# Mutants of a minibinder against the transcription antitermination protein NusB

Target, NusB from Acidobacteriota: MSLDAQQLRQARESALQMLYGWEMTGDALPEAIAGVRELQLRPPVAERDALAVALAQGTARTLDRIDPLIAEAATNWRIERLAVIDRLVLRLAVFELLERREVPPAVVINEALELARTFSAPDAVRFVNGVLDAIRKRLEKERSPGSGQPPSPKAPAGPGRES

Starting design, a 77-residue minibinder: SREERRLDREASRLSEEIIARLRRRHRNGLDDNEEVNAPIEDLVDQLRDVLDELQRVAPGHPRLARYRFVAAMAALR

The predicted pose of the binder on its target:
Amino acid sequence: MSLDAQQLRQARESALQMLYGWEMTGDALPEAIAGVRELQLRPPVAERDALAVALAQGTARTLDRIDPLIAEAATNWRIERLAVIDRLVLRLAVFELLERREVPPAVVINEALELARTFSAPDAVRFVNGVLDAIRKRLEKERSPGSGQPPSPKAPAGPGRES
Amino acid sequence: SREERRLDREASRLSEEIIARLRRRHRNGLDDNEEVNAPIEDLVDQLRDVLDELQRVAPGHPRLARYRFVAAMAALR
């Protein structure tokens, strides 16, 4: 594989910056992506930078699946009290848990905690950990042998096939 | 106008200084360092003041959105 652990972390940081710029400025996401890339806070690395864009775009496209998972898992923490950064860290991590299955869930969660340590208040790390661990456990149950099948939003292949 | 050009030059100067400091902060791993961050926050405050005035003098100024993006990125610690 061509990206090392530091480059993968850098891609996640850039994706968070893109999502933050999108949220805070009201620009369209492509403009926020271009803005982060034009700042050139680091020398460009093509594969790392492409991953950052893919993470930001994928997260933004998947919010309809992501946000209900966060809302359900944060029952012990009020959703309306989430700092913008905490919400964006959670969204990025949940996108990775859903769509980047080649990445071990423990790695996804640890990297989200590093983002929270870097960009958010000290209390955020415990909160992010609790929410993501709950979501990871839920997703594992949905994917384990013998669990019920998840509901399908498209026409099912047949009512009796899902096991 | 002369006032628009003056404000644009000042916004550009502040933006370039902020970007340079952000690049140094990332290079040196000092994202949590208050001695590094406090000057950046001060520059962001100055930039925002200039941009409020630039908005009043020239609300369609072509670089205004870019300058505001720089301020937003610097505020993200």

The site on NusB combined a largely nonpolar helical surface, including Tyr20, Gly21, Gly35, Val36 and Leu39, with the acidic Asp27, Glu31 and Glu38, a loop around Leu41, and a patch at Thr118 and Phe119. The starting binder engaged it mainly through its first and third helices and its C-terminal loop. All structures and effects on binding described here were predicted by computation, and none was measured.

## 1. D31R

Binder Asp31 lay in a loop and had no stable contact with the target. Arginine here was predicted to be beneficial, and the mutant became the running best. Arg31 rested against target Thr118 and Phe119, although the gain may have owed more to removing the aspartate than to these contacts.

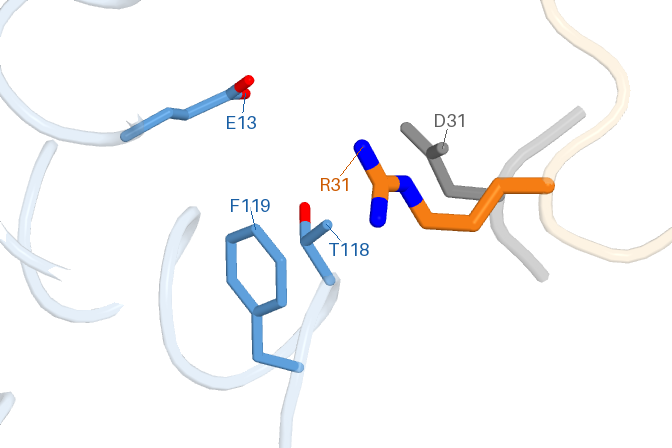
D31R near target Glu13, Thr118 and Phe119, with the old side chain in gray, the new one in orange and target residues in blue. Only one of the repeated predictions is pictured each time, with dashes for its possible hydrogen bonds; the discussion ignores those that don't recur across predictions.

## 2. R23Y

In the binder's first helix, Arg23 hydrogen-bonded to the backbone of target Glu38 and Leu39. Tyrosine was predicted to weaken binding greatly and was not kept. The mutant could not be placed reliably on NusB. A guanidinium group can donate hydrogen bonds to neighboring carbonyls at once, which a single hydroxyl probably could not reproduce.

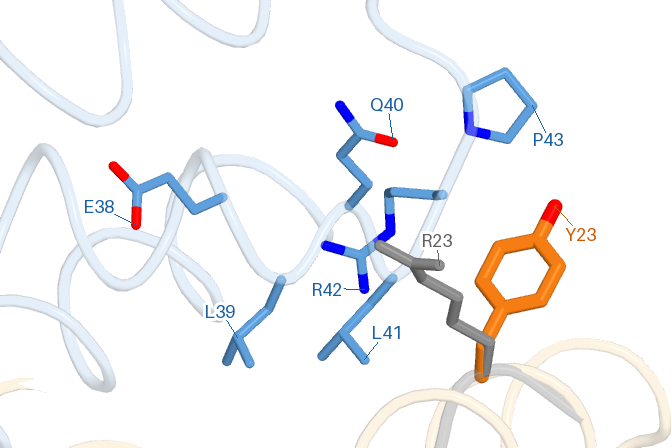
R23Y superimposed on the earlier pose, with target Glu38 through Pro43.

## 3. R23L and L76R

This mutant changed both binder Arg23, with its backbone hydrogen bonds, and Leu76, which nestled among target Gln17, Tyr20, Ile85 and Phe119. The result was a large predicted loss, leaving the running best unchanged. No dependable complex emerged. Leucine's side chain cannot donate hydrogen bonds, and arginine suits a nonpolar patch poorly, so either mutation could have been responsible.

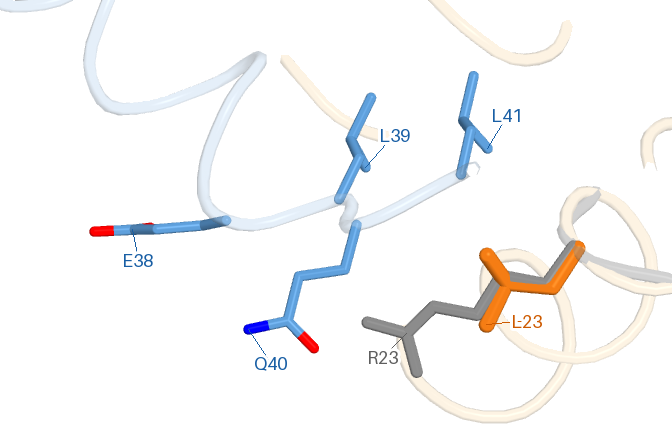
R23L overlaid on the earlier pose, beside target Glu38 through Leu41.

## 4. D52R and L76R

The same replacement of the packed Leu76 was paired with a mutation of Asp52, a second-helix binder residue without persistent target contacts. The pair was predicted to be severely damaging and was dropped. Its binding mode was uncertain. The two mutants sharing L76R suggested that this patch disfavored a charge, though neither isolated the mutation.

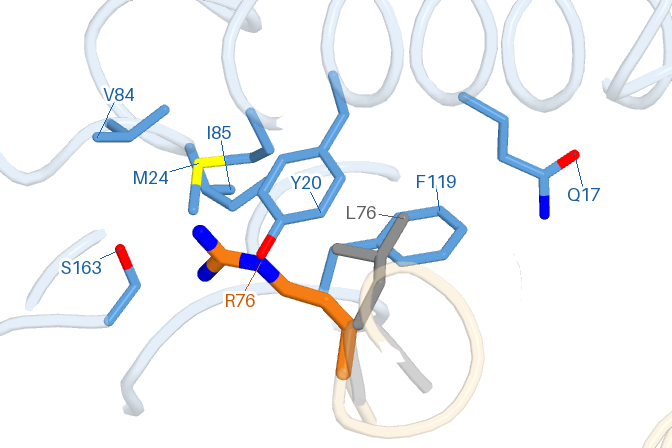
L76R superimposed on the earlier pose, among target residues including Gln17, Tyr20, Ile85 and Phe119.

## 5. R23I

Isoleucine alone replaced binder Arg23, the hydrogen-bond donor to target Glu38 and Leu39. By the model, this mutant was far less likely to bind, and arginine stayed. No convincing placement was found. Together with the tyrosine result, this implied that nonpolar bulk could not stand in for arginine's bonds to the target backbone.

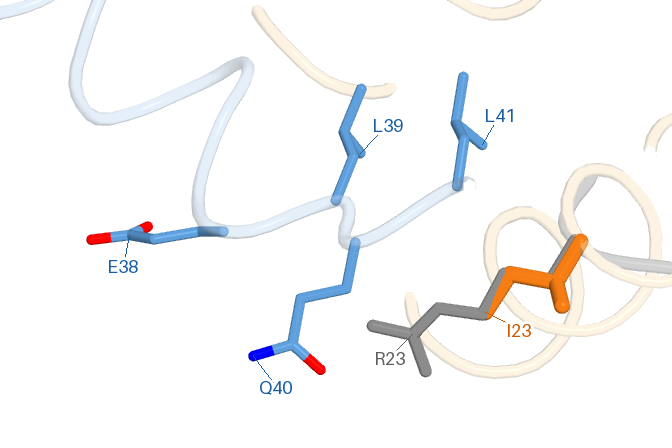
R23I laid over the earlier pose, with target Glu38 through Leu41.

## 6. R77D

The binder's C-terminal Arg77 only grazed target Phe119. Aspartate was predicted to be highly deleterious and was rejected. The model gave no trustworthy complex, and so slight a contact did not explain the loss. Reversing a positive charge may have been unfavorable against a site bearing several acidic residues.

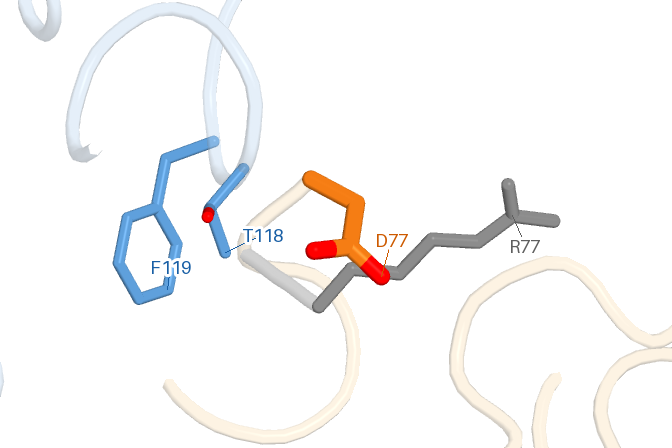
R77D overlaid on the earlier pose, near target Thr118 and Phe119.

## 7. I19K

Binder Ile19, in the first helix, leaned on target Leu39. Lysine was predicted to strengthen binding and joined D31R in the running best. Lys19 preserved the Leu39 contact, while binder Arg66 gained a salt bridge to target Glu31. Lysine's methylene chain probably supplied the packing while its charge complemented the acidic surroundings.

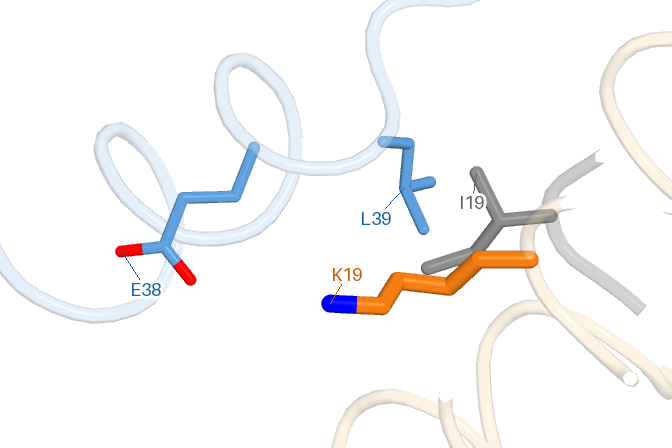
I19K beside target Glu38 and Leu39.

## 8. V44G and A75H

Val44, in the binder's second helix, made no lasting target contact, and Ala75, in the third, brushed target Tyr20. Together the mutations gave a large predicted gain, and both were carried forward.

Gly44 still had no stable partner, and His75 met Tyr20 only lightly. Elsewhere, binder Arg31 exchanged its packing against target Phe119 for a hydrogen bond to the Thr118 backbone, and binder Ala65 settled against target Asp27 and Glu31. The binder may have seated itself differently, but the mutated residues' own contacts offered no explanation, and neither could be credited alone.

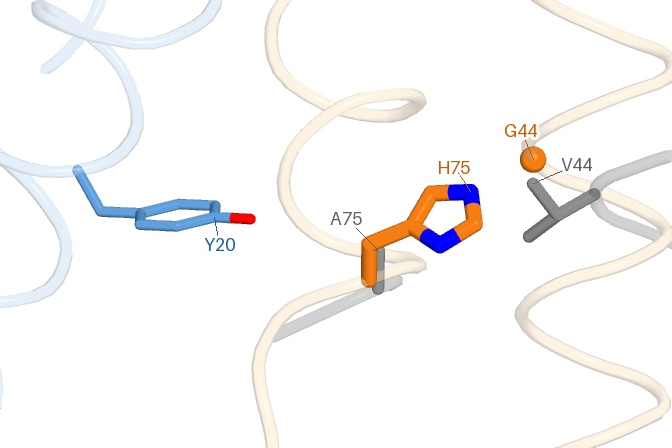
A75H and V44G, shown with target Tyr20.

## 9. R77M

Methionine replaced binder Arg77, which was still in marginal contact with target Phe119. The mutation was predicted to be deleterious and was not retained. Met77 packed against Phe119, but binder Arg31 lost its hydrogen bond to target Thr118. As with aspartate, removing the terminal positive charge may have carried a cost.

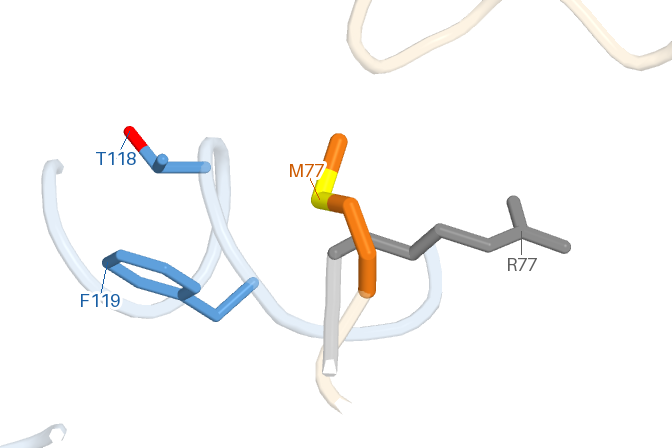
R77M next to target Thr118 and Phe119.

## 10. F69W

From the binder's third helix, Phe69 covered target Gly21, Ala32, Gly35, Val36 and Leu39. Tryptophan was predicted to weaken binding sharply, so phenylalanine remained. Trp69 touched the same residues, and binder Leu22 and Ala72 gained contacts. However, binder Arg68 lost a salt bridge to target Asp27, and binder Arg66 and Met73 lost packing against target Glu38 and Leu39, respectively. The larger ring probably disturbed the fit of its helix.

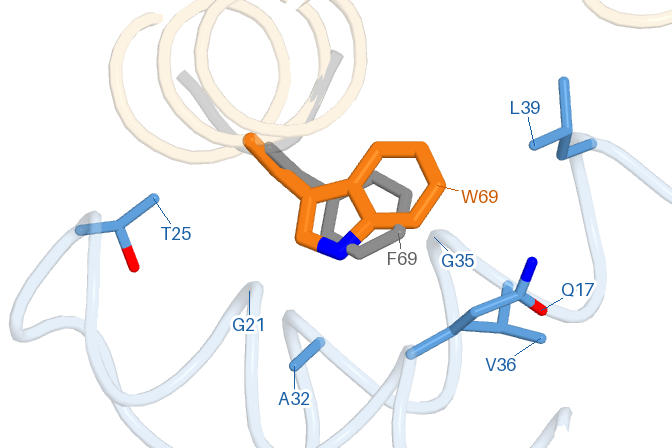
F69W among target residues including Gly21, Ala32, Gly35, Val36 and Leu39.

## 11. R31K and A65R

Binder Arg31 hydrogen-bonded to target Thr118, and binder Ala65 lay against target Asp27 and Glu31. Mutating both produced a predicted loss, and the running best stood. Lys31 touched Thr118 without the hydrogen bond. Arg65 formed a salt bridge to Asp27, while binder Arg68 lost its own bridge there and its contact with target Thr25. The new arginine may simply have displaced an existing partner, although the two mutations' effects were not separated.

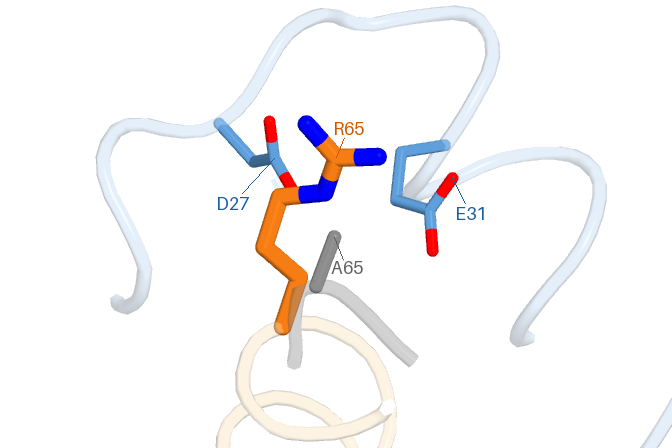
A65R with target Asp27 and Glu31.

## 12. F69L

Leucine took the place of binder Phe69 on the surface around target Gly21 and Gly35. It was predicted to be strongly damaging and was discarded. Leu69 no longer reached target Leu39, binder Arg68 lost its contacts with target Thr25 and Asp27, and binder Arg31 lost its hydrogen bond. With both larger and smaller side chains disfavored, phenylalanine's size and flat face appeared well matched to this surface.

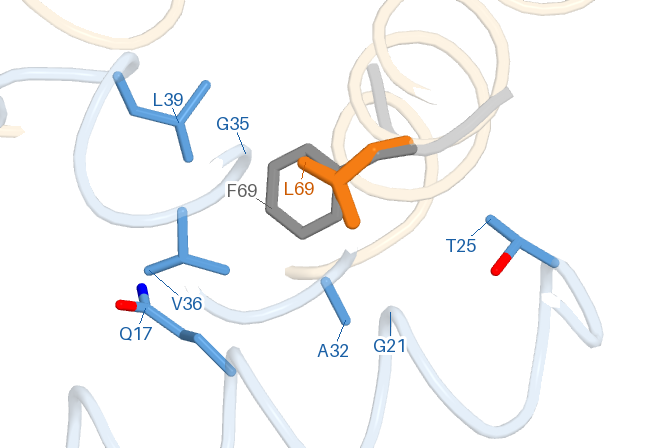
F69L with target residues including Gly21, Gly35, Val36 and Leu39.

## 13. R31Y and H75F

These mutations replaced binder Arg31, bonded to target Thr118, and binder His75, which skimmed target Tyr20. The model made this mutant less likely to bind, and neither change was kept. Tyr31 had no stable target contact, and Phe75 stayed at the fringe of Tyr20. Either could have contributed, perhaps by leaving a more hydrophobic ring poorly buried.

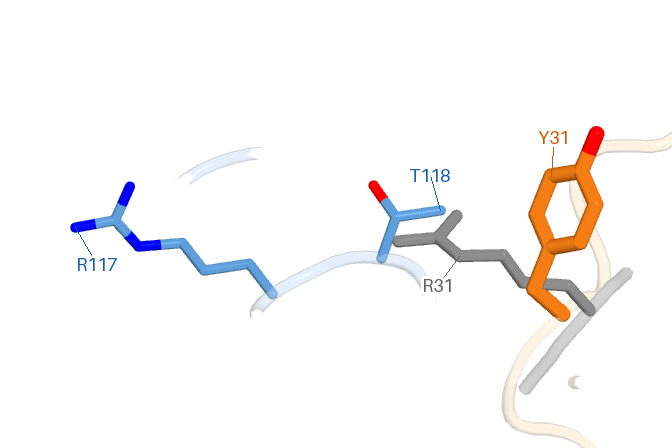
R31Y near target Arg117 and Thr118.

## 14. R31Q

Binder Arg31, with its packing and hydrogen bond at target Thr118, was next mutated alone. Glutamine was predicted to be neutral, and the running best kept arginine. Gln31 made no persistent target contact. The Thr118 interaction therefore seemed dispensable, and D31R may have helped chiefly by removing aspartate.

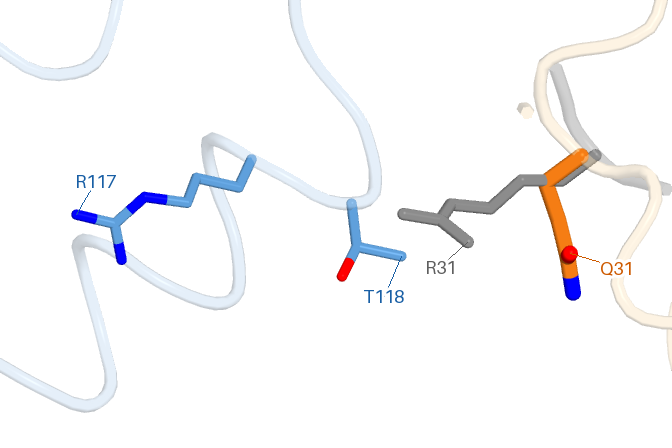
R31Q beside target Arg117 and Thr118.

## 15. R66V

Arg66, in the binder's third helix, formed salt bridges with target Glu31 and Glu38 and lay against Ala34. Valine was predicted to be tolerated, with no clear gain, and was not adopted. Val66 retained only packing against Glu38. Binder Lys19 shifted its packing from target Leu39 to Glu38, binder Glu16 came near that like-charged residue, and binder Ala65 left target Asp27. These bridges probably contributed little overall, as is common for solvent-exposed ion pairs.

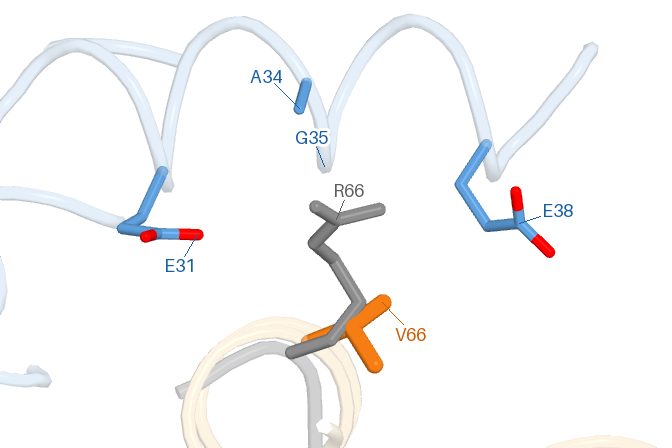
R66V with target Glu31, Ala34, Gly35 and Glu38.

## 16. N33D

Binder Asn33 occupied a loop without any regular target partner. Aspartate was predicted to be neutral, and the running best was unchanged. Asp33 likewise made no stable contact, which probably explained why its charge mattered little.

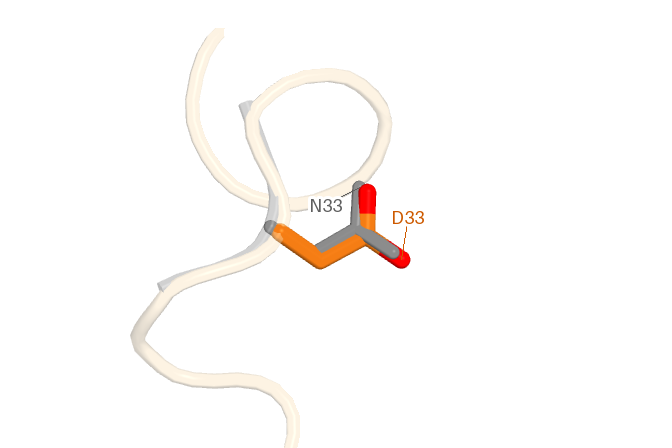
N33D, with no target residue near enough to be drawn.

## The final design and what NusB favors

The overall best carried D31R, I19K, V44G and A75H, and was predicted to be far more likely to bind than the starting design.

Final sequence: SREERRLDREASRLSEEIKARLRRRHRNGLRDNEEVNAPIEDLGDQLRDVLDELQRVAPGHPRLARYRFVAAMAHLR

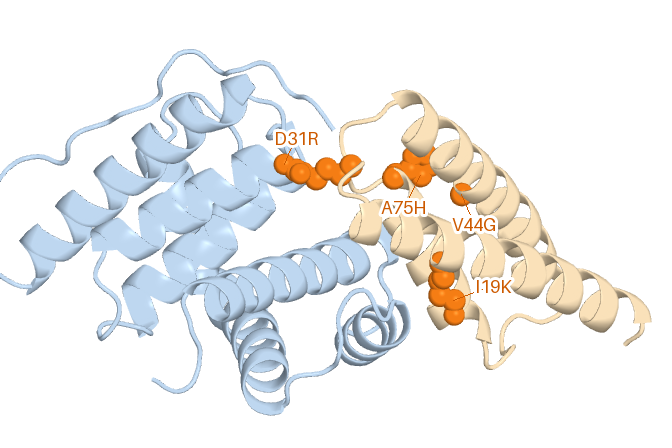
The final complex, with the target in pale blue, the binder in pale orange and side chains differing from the start as orange spheres.

The predictions favored an interface built on binder Phe69, lying over target Gly21 and Gly35, and binder Arg23, hydrogen-bonding to the backbone of target Glu38 and Leu39. The binder's nonpolar Met73 and Leu76 extended the packing around target Tyr20, although Met73 was never varied and Leu76 never alone.

Around this core, the model preferred lysine at binder position 19, which formed a salt bridge to target Glu38 in the final complex, and arginine at 77. Gly44 and His75 were favored as a pair. Loss of the bridge from binder Arg68 to target Asp27 repeatedly accompanied predicted losses, whereas binder positions 31 and 66 accepted glutamine and valine, respectively. The predictions argued against hydrophobic or aromatic replacements at 23, resizing Phe69, aspartate at 31 or 77, and probably a positive charge at 76.